The surface this binder covered was a stretch of helices and loops on a heme-binding protein from Microscilla, where exposed aromatic rings lay among charged and polar side chains. The binder was an antibody Fv, with a heavy chain, HC, and a light chain, LC.

The target had this sequence: MDKKPTNQIVEQILTNIAQLLPQYLQNEANNAVAEGNVGICLISEEGQTYGKMYGSDQVKQRFFYQLAWQKASQVWITKENTGVFEQKVFNGEINERKFGIKRHDFVGWEGGQTIWVNNQALAVGFSGLRAQDDLDIVRKAVKILKD

And this was the starting design: VH: EVQLVQSGPELKKPGASVKVSCKASGYTITEYDMNWVRQAPGQGLEWMGWIITSEGASTYADDFKGRFVFSLDTSVSTAYLQISSLKAEDTAVYYCEREVTTANWGQGTLVTVSS VL: DIQVTQSPSSLSASVGDRVTITCITSTDIYFILNWYQQKPGKVPKLLISGASTLKPGVPSRFSGSGSGTDFTLTISSLQPEDVATYYCLQFLYLPFTFGQGTKVEIK

A model of the two together, with the target as the first chain:
Amino acid sequence: MDKKPTNQIVEQILTNIAQLLPQYLQNEANNAVAEGNVGICLISEEGQTYGKMYGSDQVKQRFFYQLAWQKASQVWITKENTGVFEQKVFNGEINERKFGIKRHDFVGWEGGQTIWVNNQALAVGFSGLRAQDDLDIVRKAVKILKD
Amino acid sequence: EVQLVQSGPELKKPGASVKVSCKASGYTITEYDMNWVRQAPGQGLEWMGWIITSEGASTYADDFKGRFVFSLDTSVSTAYLQISSLKAEDTAVYYCEREVTTANWGQGTLVTVSS
Amino acid sequence: DIQVTQSPSSLSASVGDRVTITCITSTDIYFILNWYQQKPGKVPKLLISGASTLKPGVPSRFSGSGSGTDFTLTISSLQPEDVATYYCLQFLYLPFTFGQGTKVEIK
């Protein structure tokens, strides 16, 4: 378990997400904009990046991967979930410029979080579902890995 | 069936407070974030902000920071909008809306502020 | 804040006319835009999500197009029941912003 290479663990997470997606897509709210075109970005502590796009419309896939990368990179540098960080910026609790982040980089959506695998943190961004489901699908994909 | 049922109309004087309720049924209220939208008489729609119902955290548009407070009581599946120090310009219909992609709106609550 | 400018502010057309309403945003919002209909005295109704996706139960004479900064709602053949005010909403960047609305009337 704790000896597997990070890239193997990430590949399993990406496979688990593919298996989970159909049940999330049964919810109409998850199809209102993205129509099954979703993206994930993962960044290790050392800055190694991983990613995958799912779906059939390359224009939407590209867009949602761009959002996923923005979320993952925000988590990687701030160590805060994207919804929490953005709330703190809007409430004046944190100066986003300290991190090189511009106000218009905030997309207003959750979906960026930290996960732990092999005692390593991965900053993860997911986009293309409802905000809460962008978080939940990743958490479930990681849970399946530990089972 | 998903329903959002808001509290009835309010007639208030300047300086008073009001609390508008939005009771959700047909789903678990923490599964979808809740938007609040204002419409002054004869005017357009205005996004006031939202509450992240899974965490209870709120974000407000600039014009609504201060006197406007969103809250949530999950035990009764109800979101609230509280407006303090009411002004005449707060006269409007206030809507709750479950996430912008789900097409579920409350019926609206008219708040009238008149001396 | 993202500016969303609708045009025209109002229009009057005959039954059967093709009606076009536009929204222009001050920055690229890709396709993250909704169209709403509000009939007099009623709550808003979501017609089109994601610029072009027609919601269930919405008549096929309604269509949405555009991406980036320029968006269009089209009613191919105006009907009496389409008398309403129409709004667009951008929901990519906080704060979310509505257009000012377009009032549609019958001549």

Every structure and outcome here was predicted, and nothing was measured. Binder residues carry HC or LC and are numbered sequentially along each chain; unprefixed residues are the target's. Each variant was built on the best design so far, the baseline.

We begin with T to V at HC position 30, together with F to D at LC position 31. The threonine's backbone had hydrogen-bonded to Q132, and the phenylalanine had nestled against V33, K60, F63 and F64. Carrying both substitutions, the binder was greatly impaired in predicted binding. It could not be placed reliably. A charge in that largely hydrophobic patch was a likely cost, though the two changes were not separated.

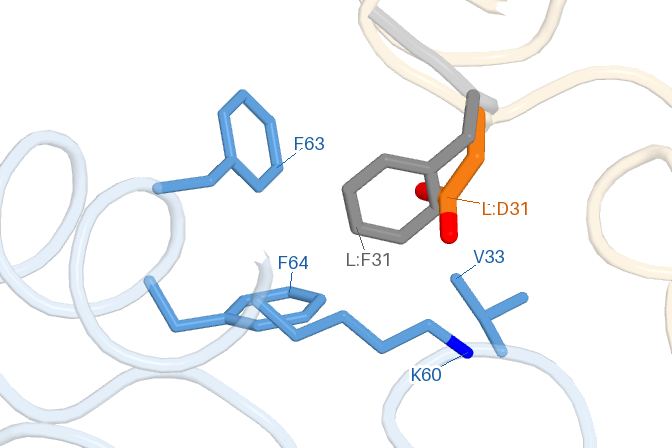
F to D at LC position 31, laid onto the earlier pose, with the old side chain gray, the new one orange, and target V33, K60, F63 and F64 blue. Here and below, any dashes link polar atoms that lie close in one sampled model; some don't hold up in repeat predictions, and the text doesn't count them.

Next came T to D at LC position 53, where threonine had hydrogen-bonded to E35. In this variant, modelled recognition of the target was far poorer than in the baseline. No dependable pose emerged, but aspartate would plausibly have repelled E35.

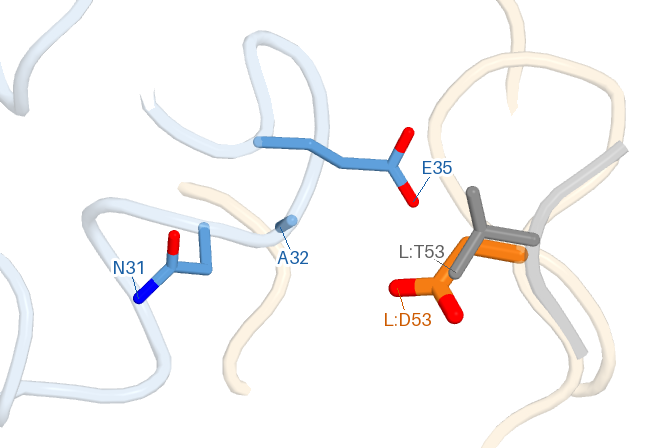
T to D at LC position 53, laid onto the earlier pose, near target N31, A32 and E35.

Then F to T at LC position 31 was paired with L to I at LC position 92. The phenylalanine had covered the patch around F63 and F64, and the leucine had touched F63 and L67. Adding these substitutions was expected to make binding much weaker. The pose was uncertain. Both variants lacking the LC F31 ring fared badly, suggesting that it mattered, although neither changed it alone.

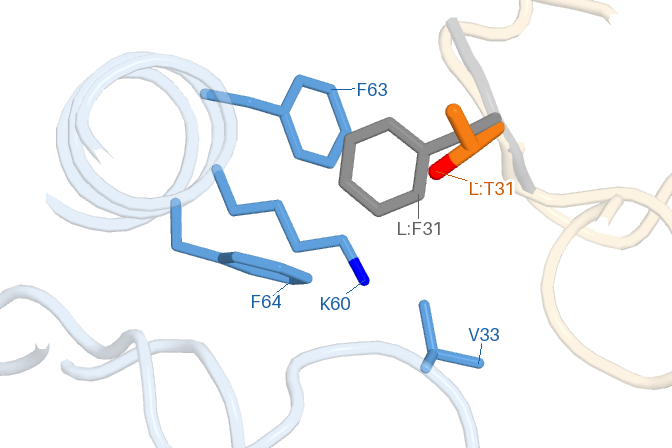
F to T at LC position 31, laid onto the earlier pose, near target V33, K60, F63 and F64.

Now take E to Y at HC position 55, where glutamate had sat close to E110. The binder with this substitution was a far stronger predicted hit than the baseline, and replaced it. The tyrosine hydrogen-bonded to N81, while HC I52 lost its contact with E110. Relief of repulsion between the acids probably helped, perhaps along with the new bond.

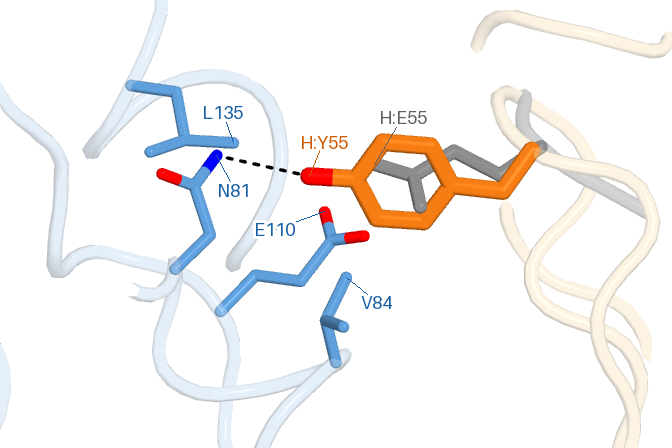
E to Y at HC position 55, with target N81, V84, E110 and L135.

Another variant combined E to K at HC position 99 with F to Y at LC position 96. The glutamate had formed a salt bridge with R130, and the phenylalanine had grazed W109. The pair made computed binding much weaker. There was no trustworthy pose. Turning an attraction to R130 into repulsion was the natural suspect, though the added hydroxyl may also have hurt.

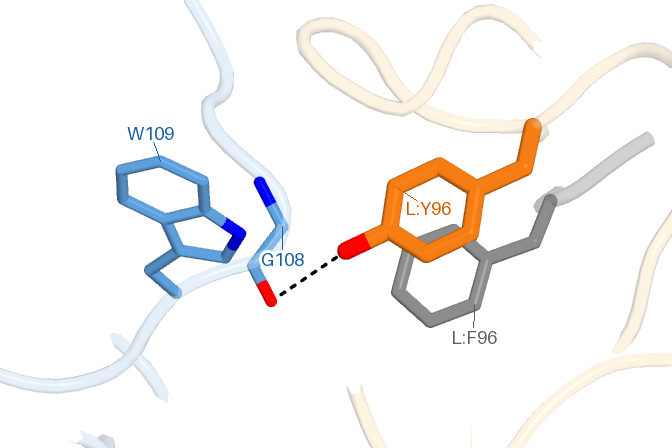
F to Y at LC position 96, with target G108 and W109.

What about Y to R at HC position 32? That tyrosine had hydrogen-bonded to N27 and lain against R130. Set against the baseline, the variant was predicted to be a far weaker binder. Its contacts were unresolved, but it presumably gave up a useful ring and put a positive charge beside R130.

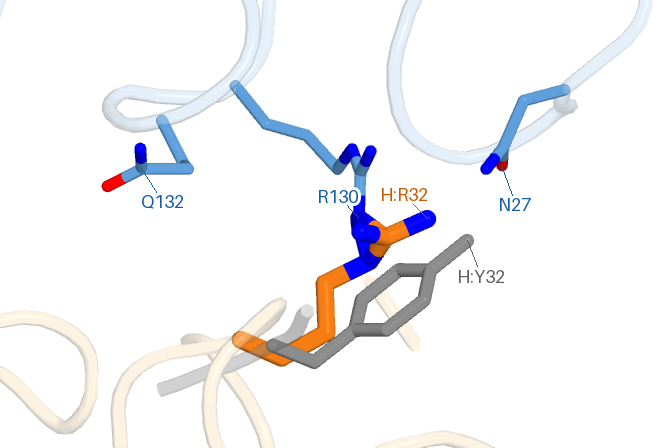
Y to R at HC position 32, with target N27, R130 and Q132.

Y to L at HC position 32 followed, with T to Y at LC position 53. The original tyrosine had engaged N27 and R130, and the threonine E35. With both substitutions, the binder was severely impaired in modelled binding. Again the pose was unreliable. Leucine could not supply tyrosine's hydrogen bond, and the ring introduced near E35 may have been too bulky; either could have been responsible.

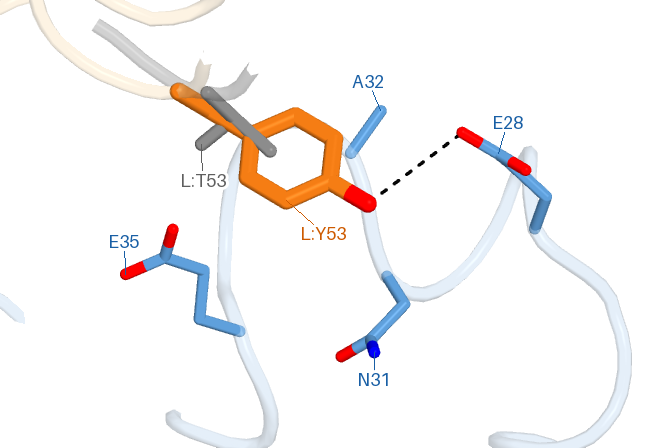
T to Y at LC position 53, with target E28, N31, A32 and E35.

Then came A to L at HC position 57 and Y to I at LC position 30. The alanine had just brushed Q87, and the tyrosine had rested on F63. In this variant, predicted recognition was far poorer than in the baseline. With no convincing pose, crowding near Q87 and lost aromatic packing both remained possible reasons.

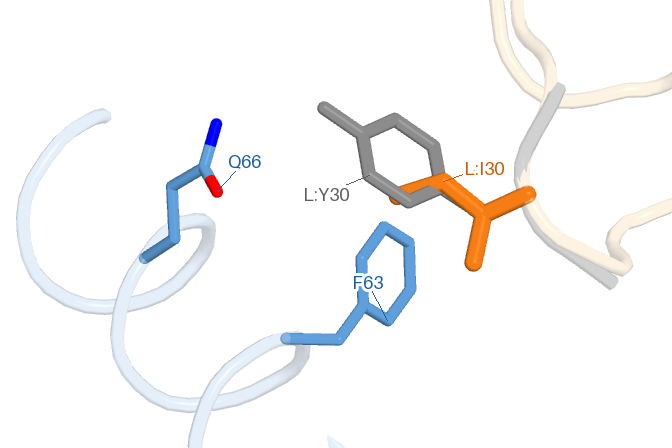
Y to I at LC position 30, with target F63 and Q66.

Consider I to R at HC position 52, where isoleucine by now had no consistent target contact. Adding this substitution was expected to tighten binding, and it was carried forward. The arginine lay against G83 and E110, forming a salt bridge with the latter. Elsewhere, the HC S58 backbone gained a hydrogen bond to N91, and LC P95 met F90. The likely lesson was that E110 suited a positive neighbor.

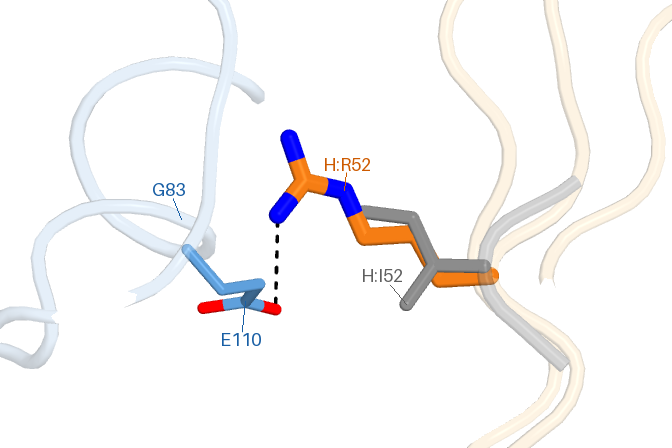
I to R at HC position 52, with target G83 and E110.

The next variant joined K to L at LC position 55 with P to M at LC position 95. The lysine had skimmed A32, and the proline had leaned on F90. Together they made predicted binding much weaker. Neither new residue kept a steady contact. HC A57 gained packing against Q87, but HC D33 lost Q132, HC R52 lost G83, and LC F91 lost its packing against W109. Such scattered losses suggested a shifted fit, perhaps because proline had braced its loop.

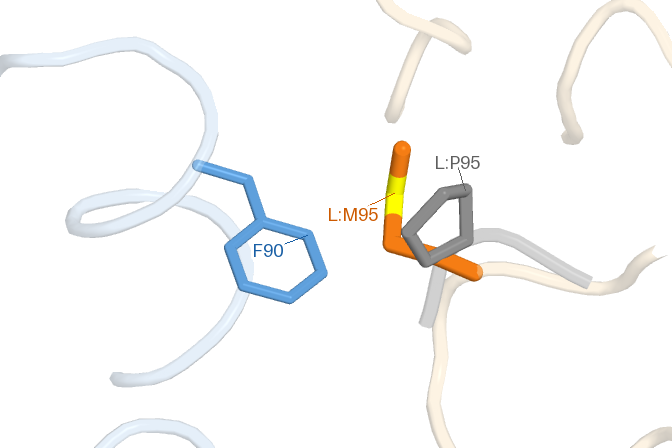
P to M at LC position 95, with target F90.

We turn to S to F at HC position 58, whose backbone had hydrogen-bonded to Q87 and N91. Beside the baseline, this variant was a roughly equivalent binder in the predictions, and was not kept. Of those backbone bonds, the one to Q87 remained. The ring apparently added little.

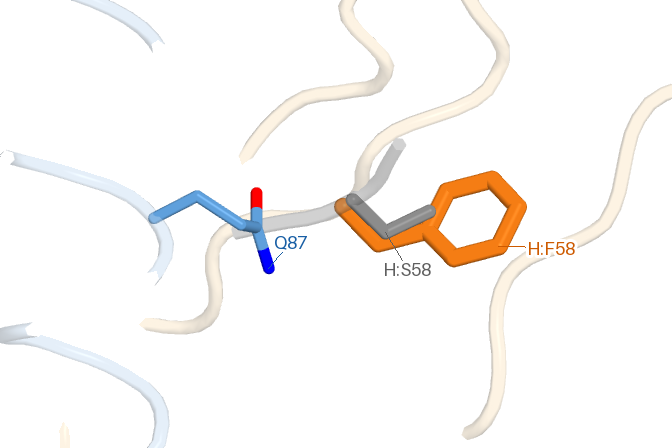
S to F at HC position 58, with target Q87.

S to A at HC position 58 replaced that same serine, the partner of Q87 and N91. Carrying alanine, the binder was essentially unchanged in computed binding, and the baseline stayed. This time the bond to N91 survived. A position working through its backbone could plausibly accept large and small side chains alike.

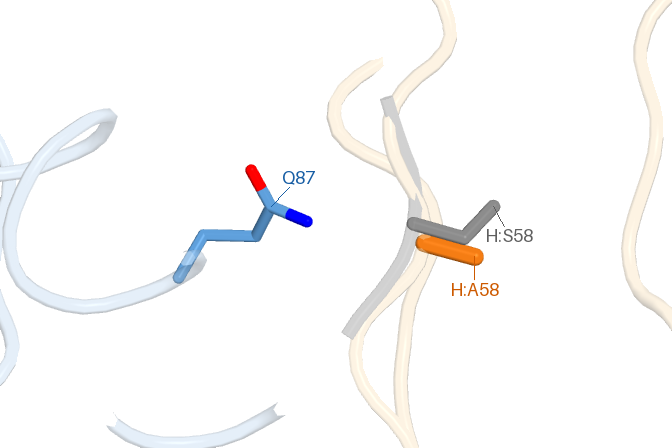
S to A at HC position 58, with target Q87.

Next were T to N at LC position 53 and K to R at LC position 55. The threonine had hydrogen-bonded to E35, while the lysine had scarcely reached A32. Here predicted recognition improved, and the variant became the baseline. The asparagine hydrogen-bonded to the A32 backbone and lay against E35; the arginine formed a salt bridge with E28 and rested on A32. LC F96 gained packing against W109, and LC L92 lost L67. A better polar match around A32 probably helped, but neither substitution could be credited alone.

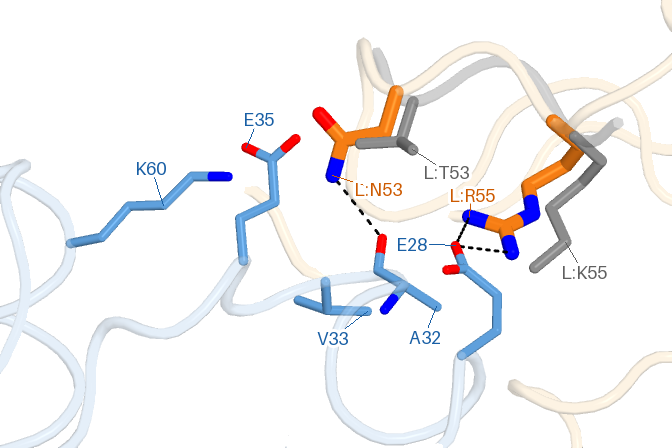
T to N at LC position 53 and K to R at LC position 55, with target E28, A32 and E35.

Then there was E to R at HC position 31, where the backbone had hydrogen-bonded to R130. Adding this substitution was expected to make binding little different, and it was not retained. The bond persisted, and HC W50 gained contact with G108. The charge reversal was probably tolerated because the contact ran through the backbone.

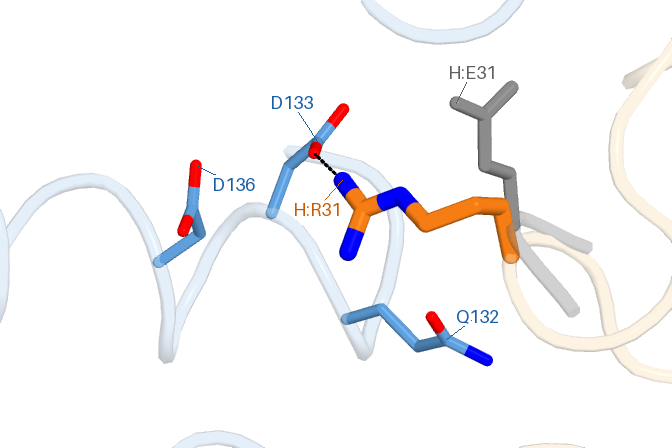
E to R at HC position 31, with target Q132, D133 and D136.

Y to S at LC position 30 came with S to F at LC position 49. The tyrosine had touched F63 and hydrogen-bonded to Q66; the serine had touched A32 and bonded to its backbone. The binder with this pair was a weaker predicted hit than the baseline. Both positions kept their packing but lost their hydrogen bonds. HC T101 and LC R55 came away from A32, and LC N53 from E35, possibly displaced by the new ring. Gains elsewhere did not compensate: a salt bridge from HC R52 to E86, a backbone bond from LC F91 to W109, and LC L92 against L67.

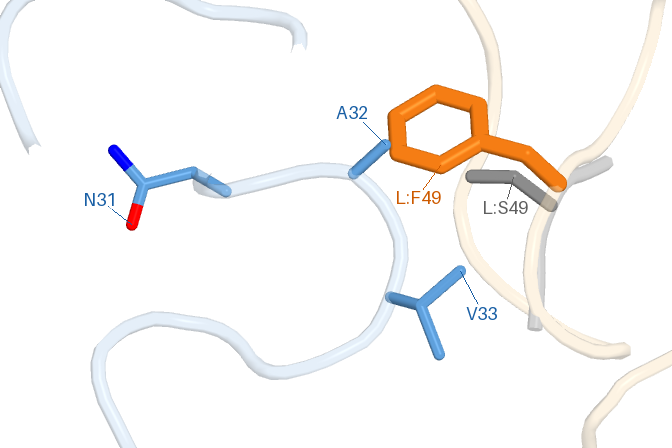
S to F at LC position 49, with target N31, A32 and V33.

So the best design carried I to R at HC position 52, E to Y at HC position 55, T to N at LC position 53 and K to R at LC position 55. It was predicted to bind far better than the start, with a confidently modelled interface in which HC Y55 now hydrogen-bonded to E110.

Its sequence was: VH: EVQLVQSGPELKKPGASVKVSCKASGYTITEYDMNWVRQAPGQGLEWMGWIRTSYGASTYADDFKGRFVFSLDTSVSTAYLQISSLKAEDTAVYYCEREVTTANWGQGTLVTVSS VL: DIQVTQSPSSLSASVGDRVTITCITSTDIYFILNWYQQKPGKVPKLLISGASNLRPGVPSRFSGSGSGTDFTLTISSLQPEDVATYYCLQFLYLPFTFGQGTKVEIK

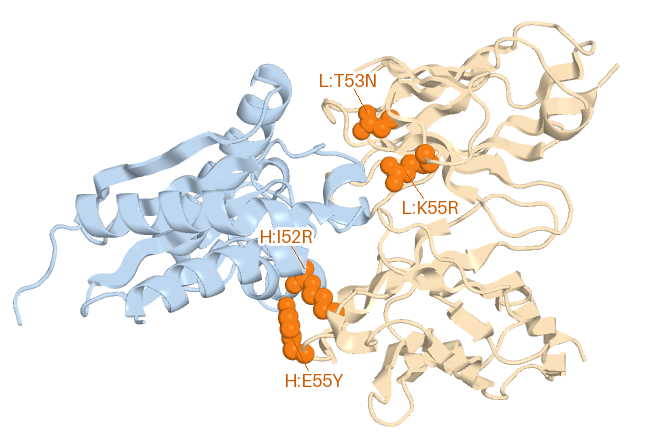
The whole final complex, with the target pale blue, the binder pale orange, and side chains that differ from the start as orange spheres.

What, then, did this target want? The predictions favored aromatic and hydrophobic side chains over its exposed rings: LC Y30 and LC F31 at F63, HC W50, LC F91 and LC F96 at W109, and LC L94 and LC P95 at F90. Around those, they favored matched polar partners: arginine at HC 52 and tyrosine at HC 55 for E110, and tyrosine at HC 32 and glutamate at HC 99 for R130. Near E28, A32 and E35, they favored a small serine at LC 49, with asparagine at LC 53 and arginine at LC 55 as a pair.

The backbone contacts at HC 31 and HC 58 left room for choice. What the predictions disfavored was an acid beside E35 or E110, arginine in place of the ring against R130, and, on the less certain evidence of paired substitutions, breaking the R130 salt bridge or stripping the rings that covered F63.